Mutating an antibody Fv against a Glomeraceae EF-hand domain-containing protein

An isoleucine flanked by charged side chains marked the helical face of this site, beside a loop rich in aspartate and asparagine. The target was an EF-hand domain-containing protein from Glomeraceae.

Target sequence: MSLNNNNISNDDENFLKDFLKDFYRQIIKIENYKKIENILIDWIKDYFIIKEKNSLMILQLMENHEEKENWFSSLIGFFYEFDIDDNNIMDKNKSLNFYLLSINNYKDKKLNSMYQLLNIIISKYLLSFYYYKDIISL

Starting Fv: VH: QVQLQESGGGLVNLGGSMTLSCVASGFEFQFYSMSWVRQTPEKTLELVAAIRAYRGKKYYPDTLKGRVTISRDNAKKTLYLQMSSLNFEDTALYYCARITNSIHLLTYWGQGTTVTVSS VL: DIELTQSPPSLPVSLGDQVSISCRSSQSLVDSRGNNLLHWYLQKPGQSPKLVIYKASKLYSGVPDRFSGSGSGTDFTLKISRVAAEDLGLYFCSQYLQSPTTFGSGTKLEIK

This is the structural model for those sequences.
């Protein structure tokens, strides 16, 4: 995959920001924790159909973003955990590393934006669920 | 705007071979899975082949496996179909179609290129 | 392969009619998350097919709301509440619960 860096349009930037916010909104609506992952996967797939977006392209835009670690590591991790749209990209170790990035980066820094806050909240949520599934195996 | 342009159809002899091309424009071709779908003279639609965007995995119906090859050149934004051992049942209008996601939404189709198999 | 059977094969109508087109699958089209992976395409005369409805009931972008889809499992229906001239053509259902993608036999919507 190869998009040139620094060619992210304002429309693409606004889409990524809206996607992060809308993903967070979906998390706070969900009451069935046993199915949270399936609900979020299907939500992303439908969201991209409606918005006419390609999942690999959006992943690449997030990975090439200058704030990838601070704003998008949660979403990047989620894409690698669940292989959105069956692109054969699943990588659980990479997913774990991305979830930890925002949390570890925060330890020594003030929050600089709402997007950083959302990313940390989502990362903690997804990381706890990532490990907790194995412990409470239901 | 998304455009798909097929070429390479025409009259071919029974038992012969063909190569079809589809040139894509208006989207980032390398990120999309692609397919060939044909429409018979009876208007039946059939998947001929599909190829993933990432890592290029290829899919063929069992009835065509062994005589069909799909390939892509992302630098040229071109999709290819090679068929051999052509028979009369291969006479059809061959469409190039973009697969939008994992549930195989064929959201954009070309105009098609006609292949006619004759003796 | 999953077989899709459409009925009727031909449907003569008057403009403004309400119509229904059926698609029956040889096996359930429900995935592990409960989605019905059945899609509807319209091929207008002289054109290539275009997506109308996806996942049994969801309207694709730009499709008028006089179109609706329903059904689950093996039995699916596309309805048009008031047929317009631009709705005429050949309708196909399609599935991707299992590779390969297969298509229904088609229903031709035409003027009486």
């Amino acid at each position: 995959m190869s998009l040139n860096n620094n060619n992210i349009s304002n429309d693409d930037e606004n889409f990524l920001k809206d996607f992060l916010k809308d993903f967070y909104r979906q998390i706070i609506k969900i009451e069935n924790y046993k199915k949270i992952e399936n609900i979020l996967i299907d939500w992303i797939k439908d969201y991209f159909i409606i918005k006419e977006k390609n999942s690999l392209m959006i992943l690449q835009l997030m990975e090439n973003h200058e704030e990838k670690e601070n704003w998008f590591s949660s979403l990047i991790g989620f894409f690698y955990e669940f292989d959105i749209d069956d692109n054969n990209i699943m990588d659980k170790n990479k997913s774990l590393n991305f979830y930890l990035l925002s949390i570890n980066n925060y330890k020594d820094k003030k929050l600089n934006s709402m997007y950083q806050l959302l990313n940390i909240i989502i990362s903690k949520y997804l990381l706890s669920f990532y490990y907790y599934k194995d412990i409470i195996s239901l | 705007q998304v455009q798909l342009q097929e070429s390479g159809g025409g009259l071919v002899n029974l038992g012969g071979s063909m190569t079809l091309s589809c040139v894509a424009s208006g989207f980032e071709f390398q990120f999309y899975s692609m397919s060939w779908v044909r429409q018979t003279p009876e208007k039946t639609l059939e998947l001929v082949a599909a190829i993933r965007a990432y890592r290029g995995k290829k899919y063929y119906p069992d009835t065509l496996k062994g005589r069909v090859t799909i390939s892509r050149d992302n630098a040229k934004k071109t999709l290819y179909l090679q068929m051999s051992s052509l028979n009369f049942e291969d006479t059809a209008l061959y469409y190039c179609a973009r697969i939008t996601n994992s549930i195989h939404l064929l959201t954009y189709w070309g105009q098609g290129t006609t292949v006619t198999v004759s003796s | 392969d999953i077989e899709l059977t459409q009925s009727p094969p031909s449907l003569p109508v008057s403009l403004g009619d309400q119509v229904s087109i059926s698609c029956r699958s040889s096996q359930s089209l429900v995935d592990s998350r409960g989605n019905n992976l059945l899609h509807w395409y319209l091929q207008k005369p002289g054109q290539s097919p275009k997506l109308v409805i996806y996942k049994a009931s969801k309207l694709y972008s730009g499709v008028p709301d006089r179109f609706s889809g329903s059904g689950s499992g093996t039995d699916f229906t596309l309805k048009i509440s008031r047929v317009a001239a631009e709705d005429l053509g050949l309708y196909f259902c399609s599935q991707y619960l299992q590779s390969p993608t297969t298509f229904g036999s088609g229903t031709k919507l035409e003027i009486k």

All structures were predicted, and every effect on binding was computed from them rather than measured. Numbering is sequential along each chain. Mutations are always in the binder, and other residues belong to the target unless labelled heavy-chain or light-chain.

Heavy-chain Phe31Trp/Tyr32Asn changed two CDR-H1 rings. The phenylalanine lay against target Met1, Leu56, Met57 and Gln60, its backbone hydrogen-bonded to Asn54, which the tyrosine also touched. With these mutations, the target was predicted to find the Fv a looser partner. Tryptophan lost Met1 and the asparagine only grazed Asn54, suggesting a poorer fit.

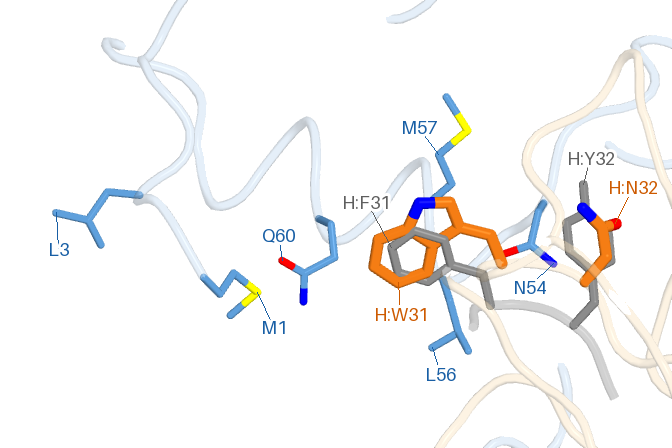
Heavy-chain Phe31Trp/Tyr32Asn near target Asn54, Leu56 and Met57, with old side chains gray, new ones orange and target residues blue. In every panel, a dashed line is a polar contact in that particular model; the text counts only contacts that most of the models share.

Heavy-chain Phe31Tyr/Ser102His altered the same phenylalanine and a CDR-H3 serine that hydrogen-bonded to target Lys45 and Asp85. With both installed, the Fv was modelled as a far inferior binder. Tyrosine lost Met1, while histidine bonded to Asp85 but merely rested against Lys45. These modest shifts hardly explained so large a drop.

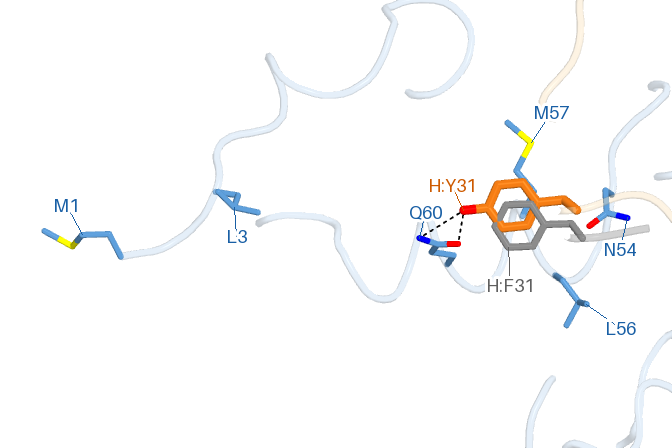
Heavy-chain Phe31Tyr near target Met1, Leu56, Met57 and Gln60.

Heavy-chain Tyr32Arg/Thr100Glu put charges at two positions bordering target Asn54, where the threonine made only glancing contact. This variant lost predicted affinity. Arginine reached the Glu52 backbone, but the glutamate found no steady partner and heavy-chain Ser102 lost its bond to Asp85, perhaps outweighing the gain.

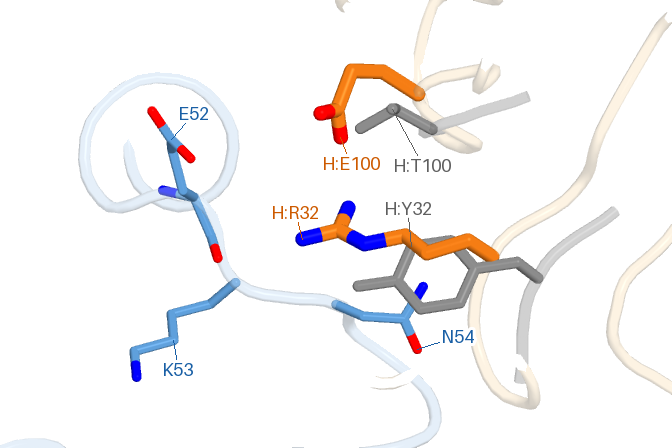
Heavy-chain Tyr32Arg/Thr100Glu near target Glu52, Lys53 and Asn54.

Heavy-chain Glu28Asp/Ala53Gly/Ser102His/Ile103Tyr touched all three heavy-chain loops. The glutamate lay on target Met57, the alanine grazed Leu56, the serine bonded to Lys45 and Asp85, and the isoleucine brushed Ile49. In this mutant, computed binding was enhanced, and it replaced the start as the best design so far. The shortened residues made no steady contact. Histidine hydrogen-bonded to Ser55, Asp86 and the Ile84 backbone, and tyrosine lay along Lys45. The rings may have filled the site better, although the histidine had also appeared in a much weaker mutant.

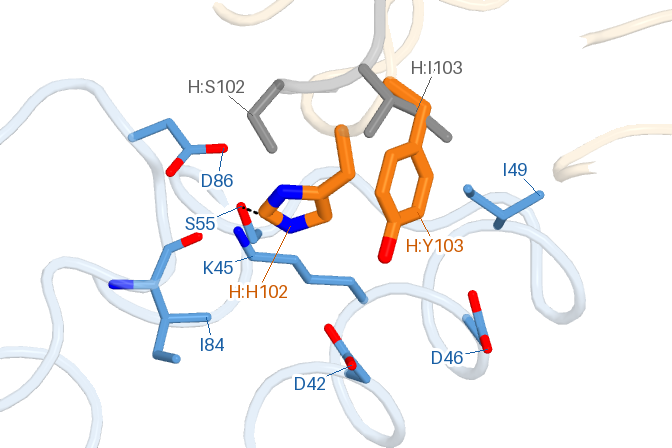
Heavy-chain Ser102His/Ile103Tyr near target Lys45, Ile49, Ser55, Ile84 and Asp86.

Heavy-chain Arg52Lys/Arg55Asn replaced two CDR-H2 arginines, one bonded to the target Asp86 backbone and the other barely reaching Asn87. Predicted binding improved, and both mutations were carried forward. Lysine kept the backbone bond and asparagine hydrogen-bonded to Asn87, so a short, neutral amide may have suited this polar loop.

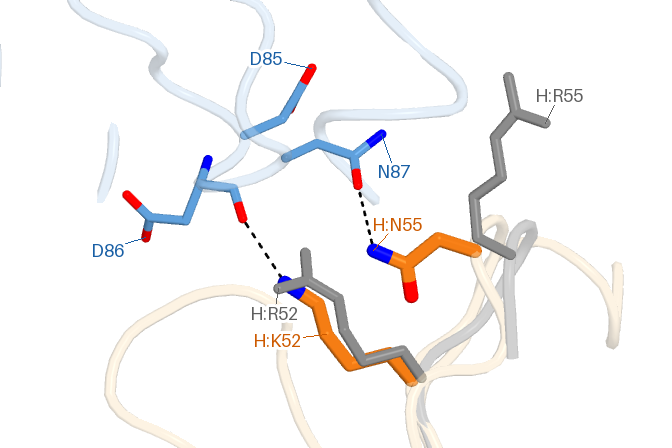
Heavy-chain Arg52Lys/Arg55Asn near target Asp85, Asp86 and Asn87.

Heavy-chain Leu105Tyr was combined with light-chain Tyr54Lys/Lys55Val/Lys58Trp. The leucine and the framework tyrosine covered target Ile49, and both lysines formed salt bridges with Asp46. The target was expected to find this Fv a much looser partner than the best design so far. No reliable pose emerged, plausibly because hydrophobic packing and charge pairing were disturbed together.

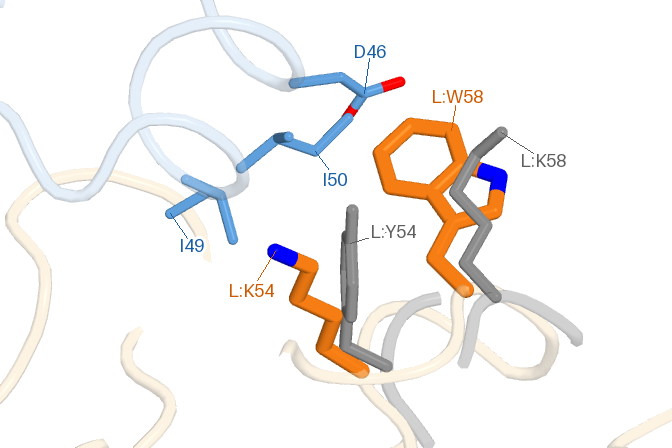
Light-chain Tyr54Lys/Lys58Trp, laid onto the earlier design's pose, near target Asp46, Ile49 and Ile50.

Heavy-chain Tyr108Asp came with light-chain Arg33Tyr. The tyrosine hydrogen-bonded to target Glu52, while the CDR-L1 arginine lay over Asn38 and Ile41 and paired with Asp42. With these installed, the Fv was predicted to be a far inferior binder, and its placement was uncertain. Losing a salt bridge and bringing an acid toward Glu52 could both have hurt.

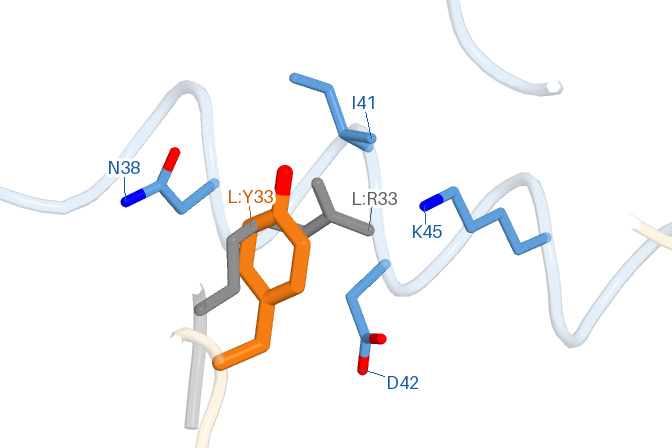
Light-chain Arg33Tyr near target Asn38, Ile41, Asp42 and Lys45.

Heavy-chain Tyr32Phe and light-chain Tyr54Val changed the rings resting on target Asn54 and Ile49, respectively. The variant lost much of its computed affinity. Phenylalanine still touched Asn54, but valine had no steady contact and was probably too short to cover Ile49.

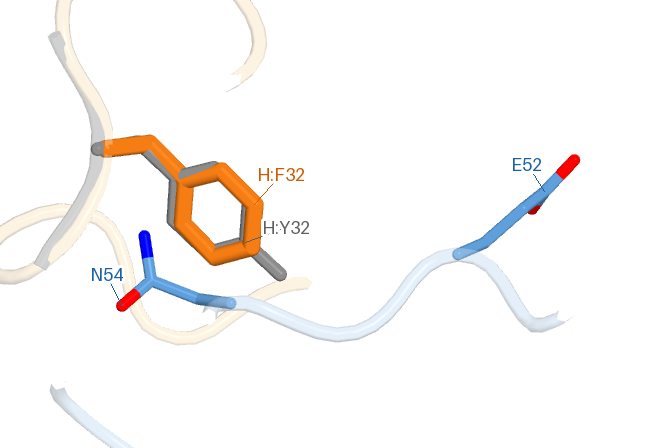
Heavy-chain Tyr32Phe near target Glu52 and Asn54.

Heavy-chain Phe31Glu/Tyr103His replaced the ring on target Leu56, Met57 and Gln60, and the tyrosine that now spanned Lys45 and Ile49 and bonded to Asp46. In this mutant, modelled binding was greatly diminished, with no dependable pose. A carboxylate likely suited the leucine and methionine poorly, and histidine offered less reach than tyrosine.

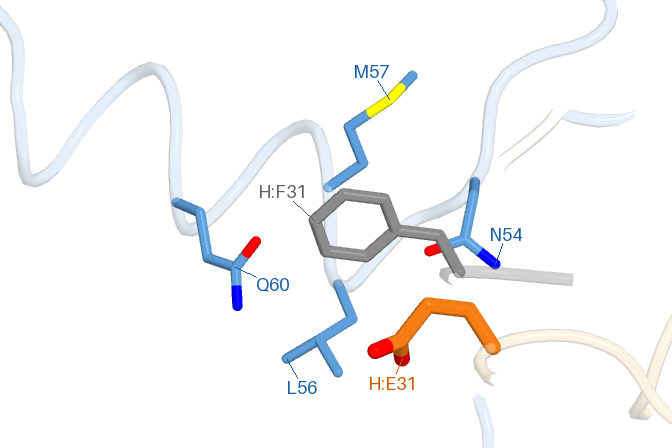
Heavy-chain Phe31Glu near target Asn54, Leu56, Met57 and Gln60.

Heavy-chain Tyr103Val and light-chain Tyr54Arg exchanged two tyrosines that both touched target Ile49. Predicted binding was severely impaired. Arginine kept Ile49 and added a salt bridge to Asp46, but valine lost steady contact, and nearby CDR-H3 bonds to Asn54 and Ser55 disappeared. The new charge pair apparently could not compensate.

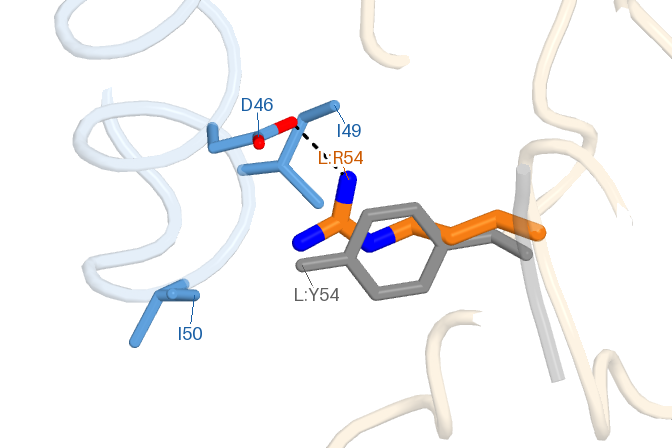
Light-chain Tyr54Arg near target Asp46, Ile49 and Ile50.

Heavy-chain Gln30Trp/Tyr54Arg/Asn55Ser/His102Tyr came next. The glutamine grazed target Met1, the tyrosine touched Leu56 and Asn87, the asparagine bonded to Asn87, and the histidine met Lys45, Ser55 and Ile84. The target was predicted to find this Fv a looser partner. The new tyrosine added Phe48 and arginine held Leu56, but tryptophan and serine made no lasting contact. Releasing Asn87 may have cost more than was gained.

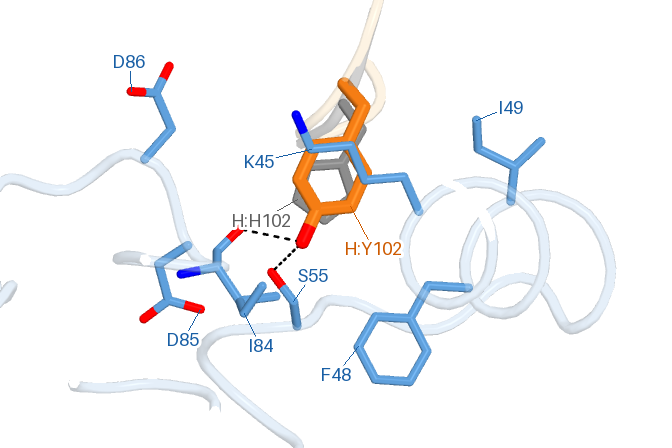
Heavy-chain His102Tyr near target Lys45, Phe48, Ser55 and Ile84.

Heavy-chain Phe31Ile/Tyr103Trp varied the ring on the target's Leu56 patch and the one across Lys45 and Ile49. With both installed, the Fv was modelled as a much poorer binder. Isoleucine touched only Asn54 and Met57, and tryptophan found no stable contact, suggesting that shape mattered beyond hydrophobicity.

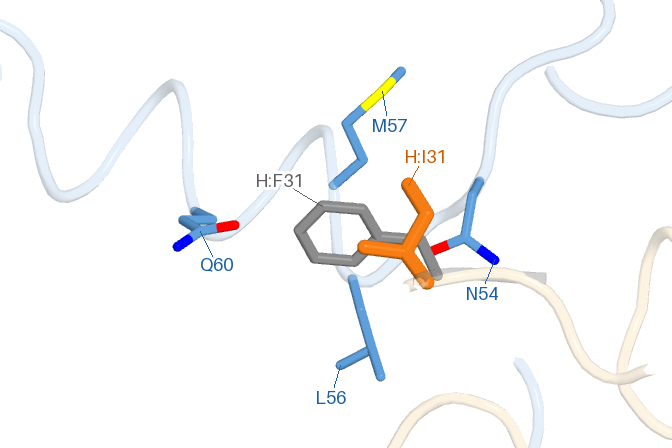
Heavy-chain Phe31Ile near target Asn54, Leu56, Met57 and Gln60.

Heavy-chain Phe31Leu/Tyr32Phe/Tyr108Thr was joined by light-chain Arg33Ile. The original residues engaged the target's Leu56 patch, Asn54, Glu52 and Asp42, respectively. This variant's predicted affinity fell steeply, and it could not be placed with confidence. Neither threonine's short side chain nor uncharged isoleucine was likely to replace the polar links to those acids.

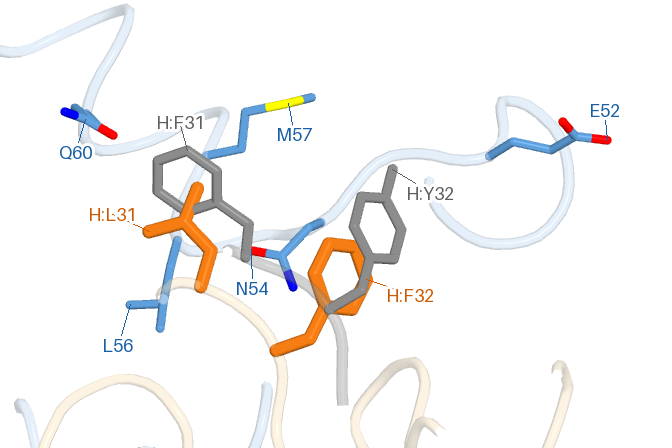
Heavy-chain Phe31Leu/Tyr32Phe near target Glu52, Asn54, Leu56 and Met57.

Heavy-chain Tyr54Lys/Tyr103Phe/Tyr108Phe came with light-chain Asn35Asp. The first tyrosine touched target Leu56 and Asn87, the other two bonded to Asp46 and Glu52, and the asparagine bonded to Asp42. Computed binding was sharply diminished, leaving no trustworthy pose. Removing hydrogen-bond donors from an acidic surface, while adding an acid near Asp42, was a plausible cause.

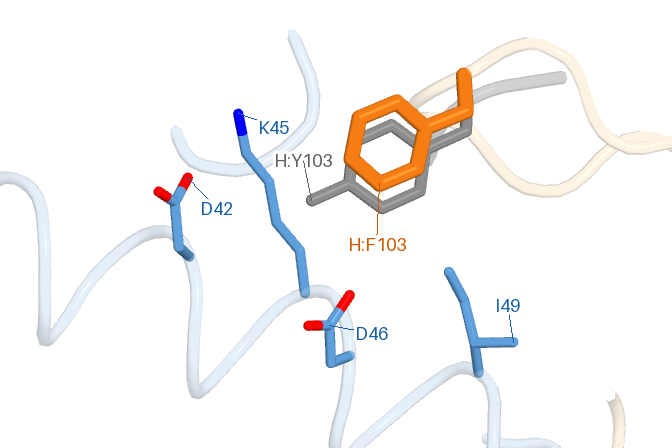
Heavy-chain Tyr103Phe near target Asp42, Lys45, Asp46 and Ile49.

Heavy-chain Tyr54Ile/Asn101Asp changed the ring on target Leu56 and Asn87, and an asparagine bonded to Asn54 and Ser55. Predicted binding improved, making this the best design so far. Isoleucine kept Leu56, while heavy-chain Lys52 gained contact with Asn87 and a bond to the Asp85 backbone. The smaller residue may have let CDR-H2 settle closer. The new aspartate sat against Asp85, a like-charge pairing that did not explain the gain.

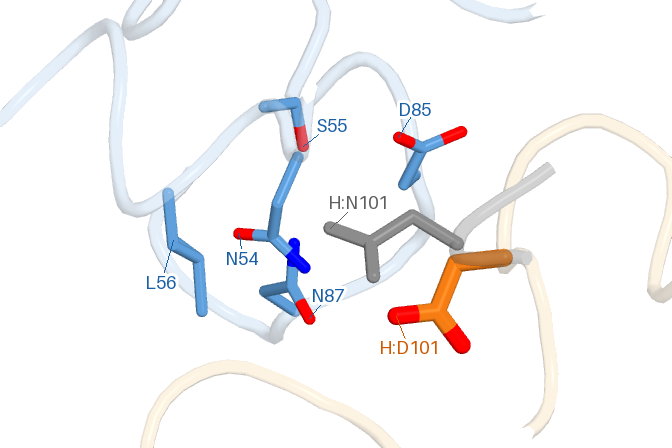
Heavy-chain Tyr54Ile/Asn101Asp near target Asn54, Ser55, Leu56, Asp85 and Asn87.

Heavy-chain Asn55Glu/Tyr103Asn replaced an asparagine bonded to the target Asn87 backbone and the tyrosine on Lys45 and Ile49, now bonded to Asp42. The target was expected to find this Fv a far looser partner. Asparagine made no steady contact, glutamate only skimmed Asn87, and heavy-chain Lys52 lost its hold on Asp85 and Asn87. The acidic loop may have repelled the glutamate.

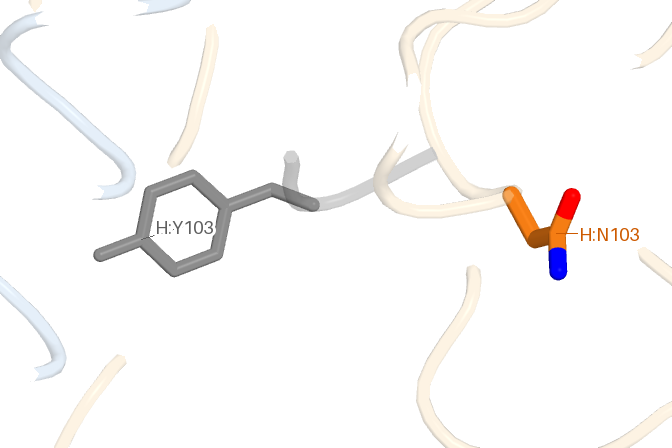
Heavy-chain Asn55Glu/Tyr103Asn shown at position 103, the old binder laid onto the new pose, with no target residue close enough to draw.

The best design overall carried heavy-chain Glu28Asp/Arg52Lys/Ala53Gly/Tyr54Ile/Arg55Asn/Asn101Asp/Ser102His/Ile103Tyr and the original light chain. It was predicted to bind far better than the start, with a confidently modelled interface.

Final Fv: VH: QVQLQESGGGLVNLGGSMTLSCVASGFDFQFYSMSWVRQTPEKTLELVAAIKGINGKKYYPDTLKGRVTISRDNAKKTLYLQMSSLNFEDTALYYCARITDHYHLLTYWGQGTTVTVSS VL: DIELTQSPPSLPVSLGDQVSISCRSSQSLVDSRGNNLLHWYLQKPGQSPKLVIYKASKLYSGVPDRFSGSGSGTDFTLKISRVAAEDLGLYFCSQYLQSPTTFGSGTKLEIK

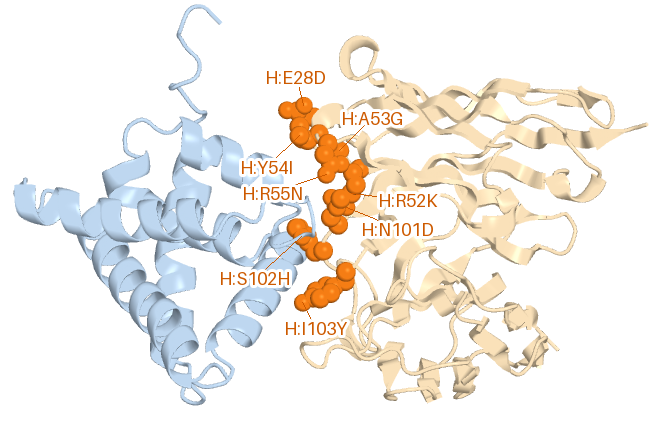
The final complex, with the target pale blue, the binder pale orange and side chains that differ from the start as orange spheres.

No mutation was tested alone, so individual preferences remained inferences. The predictions favored hydrophobic cover for target Ile49 from heavy-chain Tyr103 and Leu105 and light-chain Tyr54, and heavy-chain Phe31 against Leu56, Met57 and Gln60. They favored cations or hydrogen-bond donors opposite the acids: light-chain Arg33 and Asn35 at Asp42, light-chain Lys55 at Asp46, and heavy-chain Tyr108 at Glu52. The loop from Asp85 to Asn87 was best met by heavy-chain Lys52, Asn55 and His102, with compact heavy-chain Ile54 on nearby Leu56.

The predictions argued against replacing heavy-chain Phe31 or Tyr103, or light-chain Tyr54 or Arg33, since every mutant that did so fared worse, even with similar side chains. They also disfavored new acids facing the target's acids, heavy-chain Asp101 being the unexplained exception.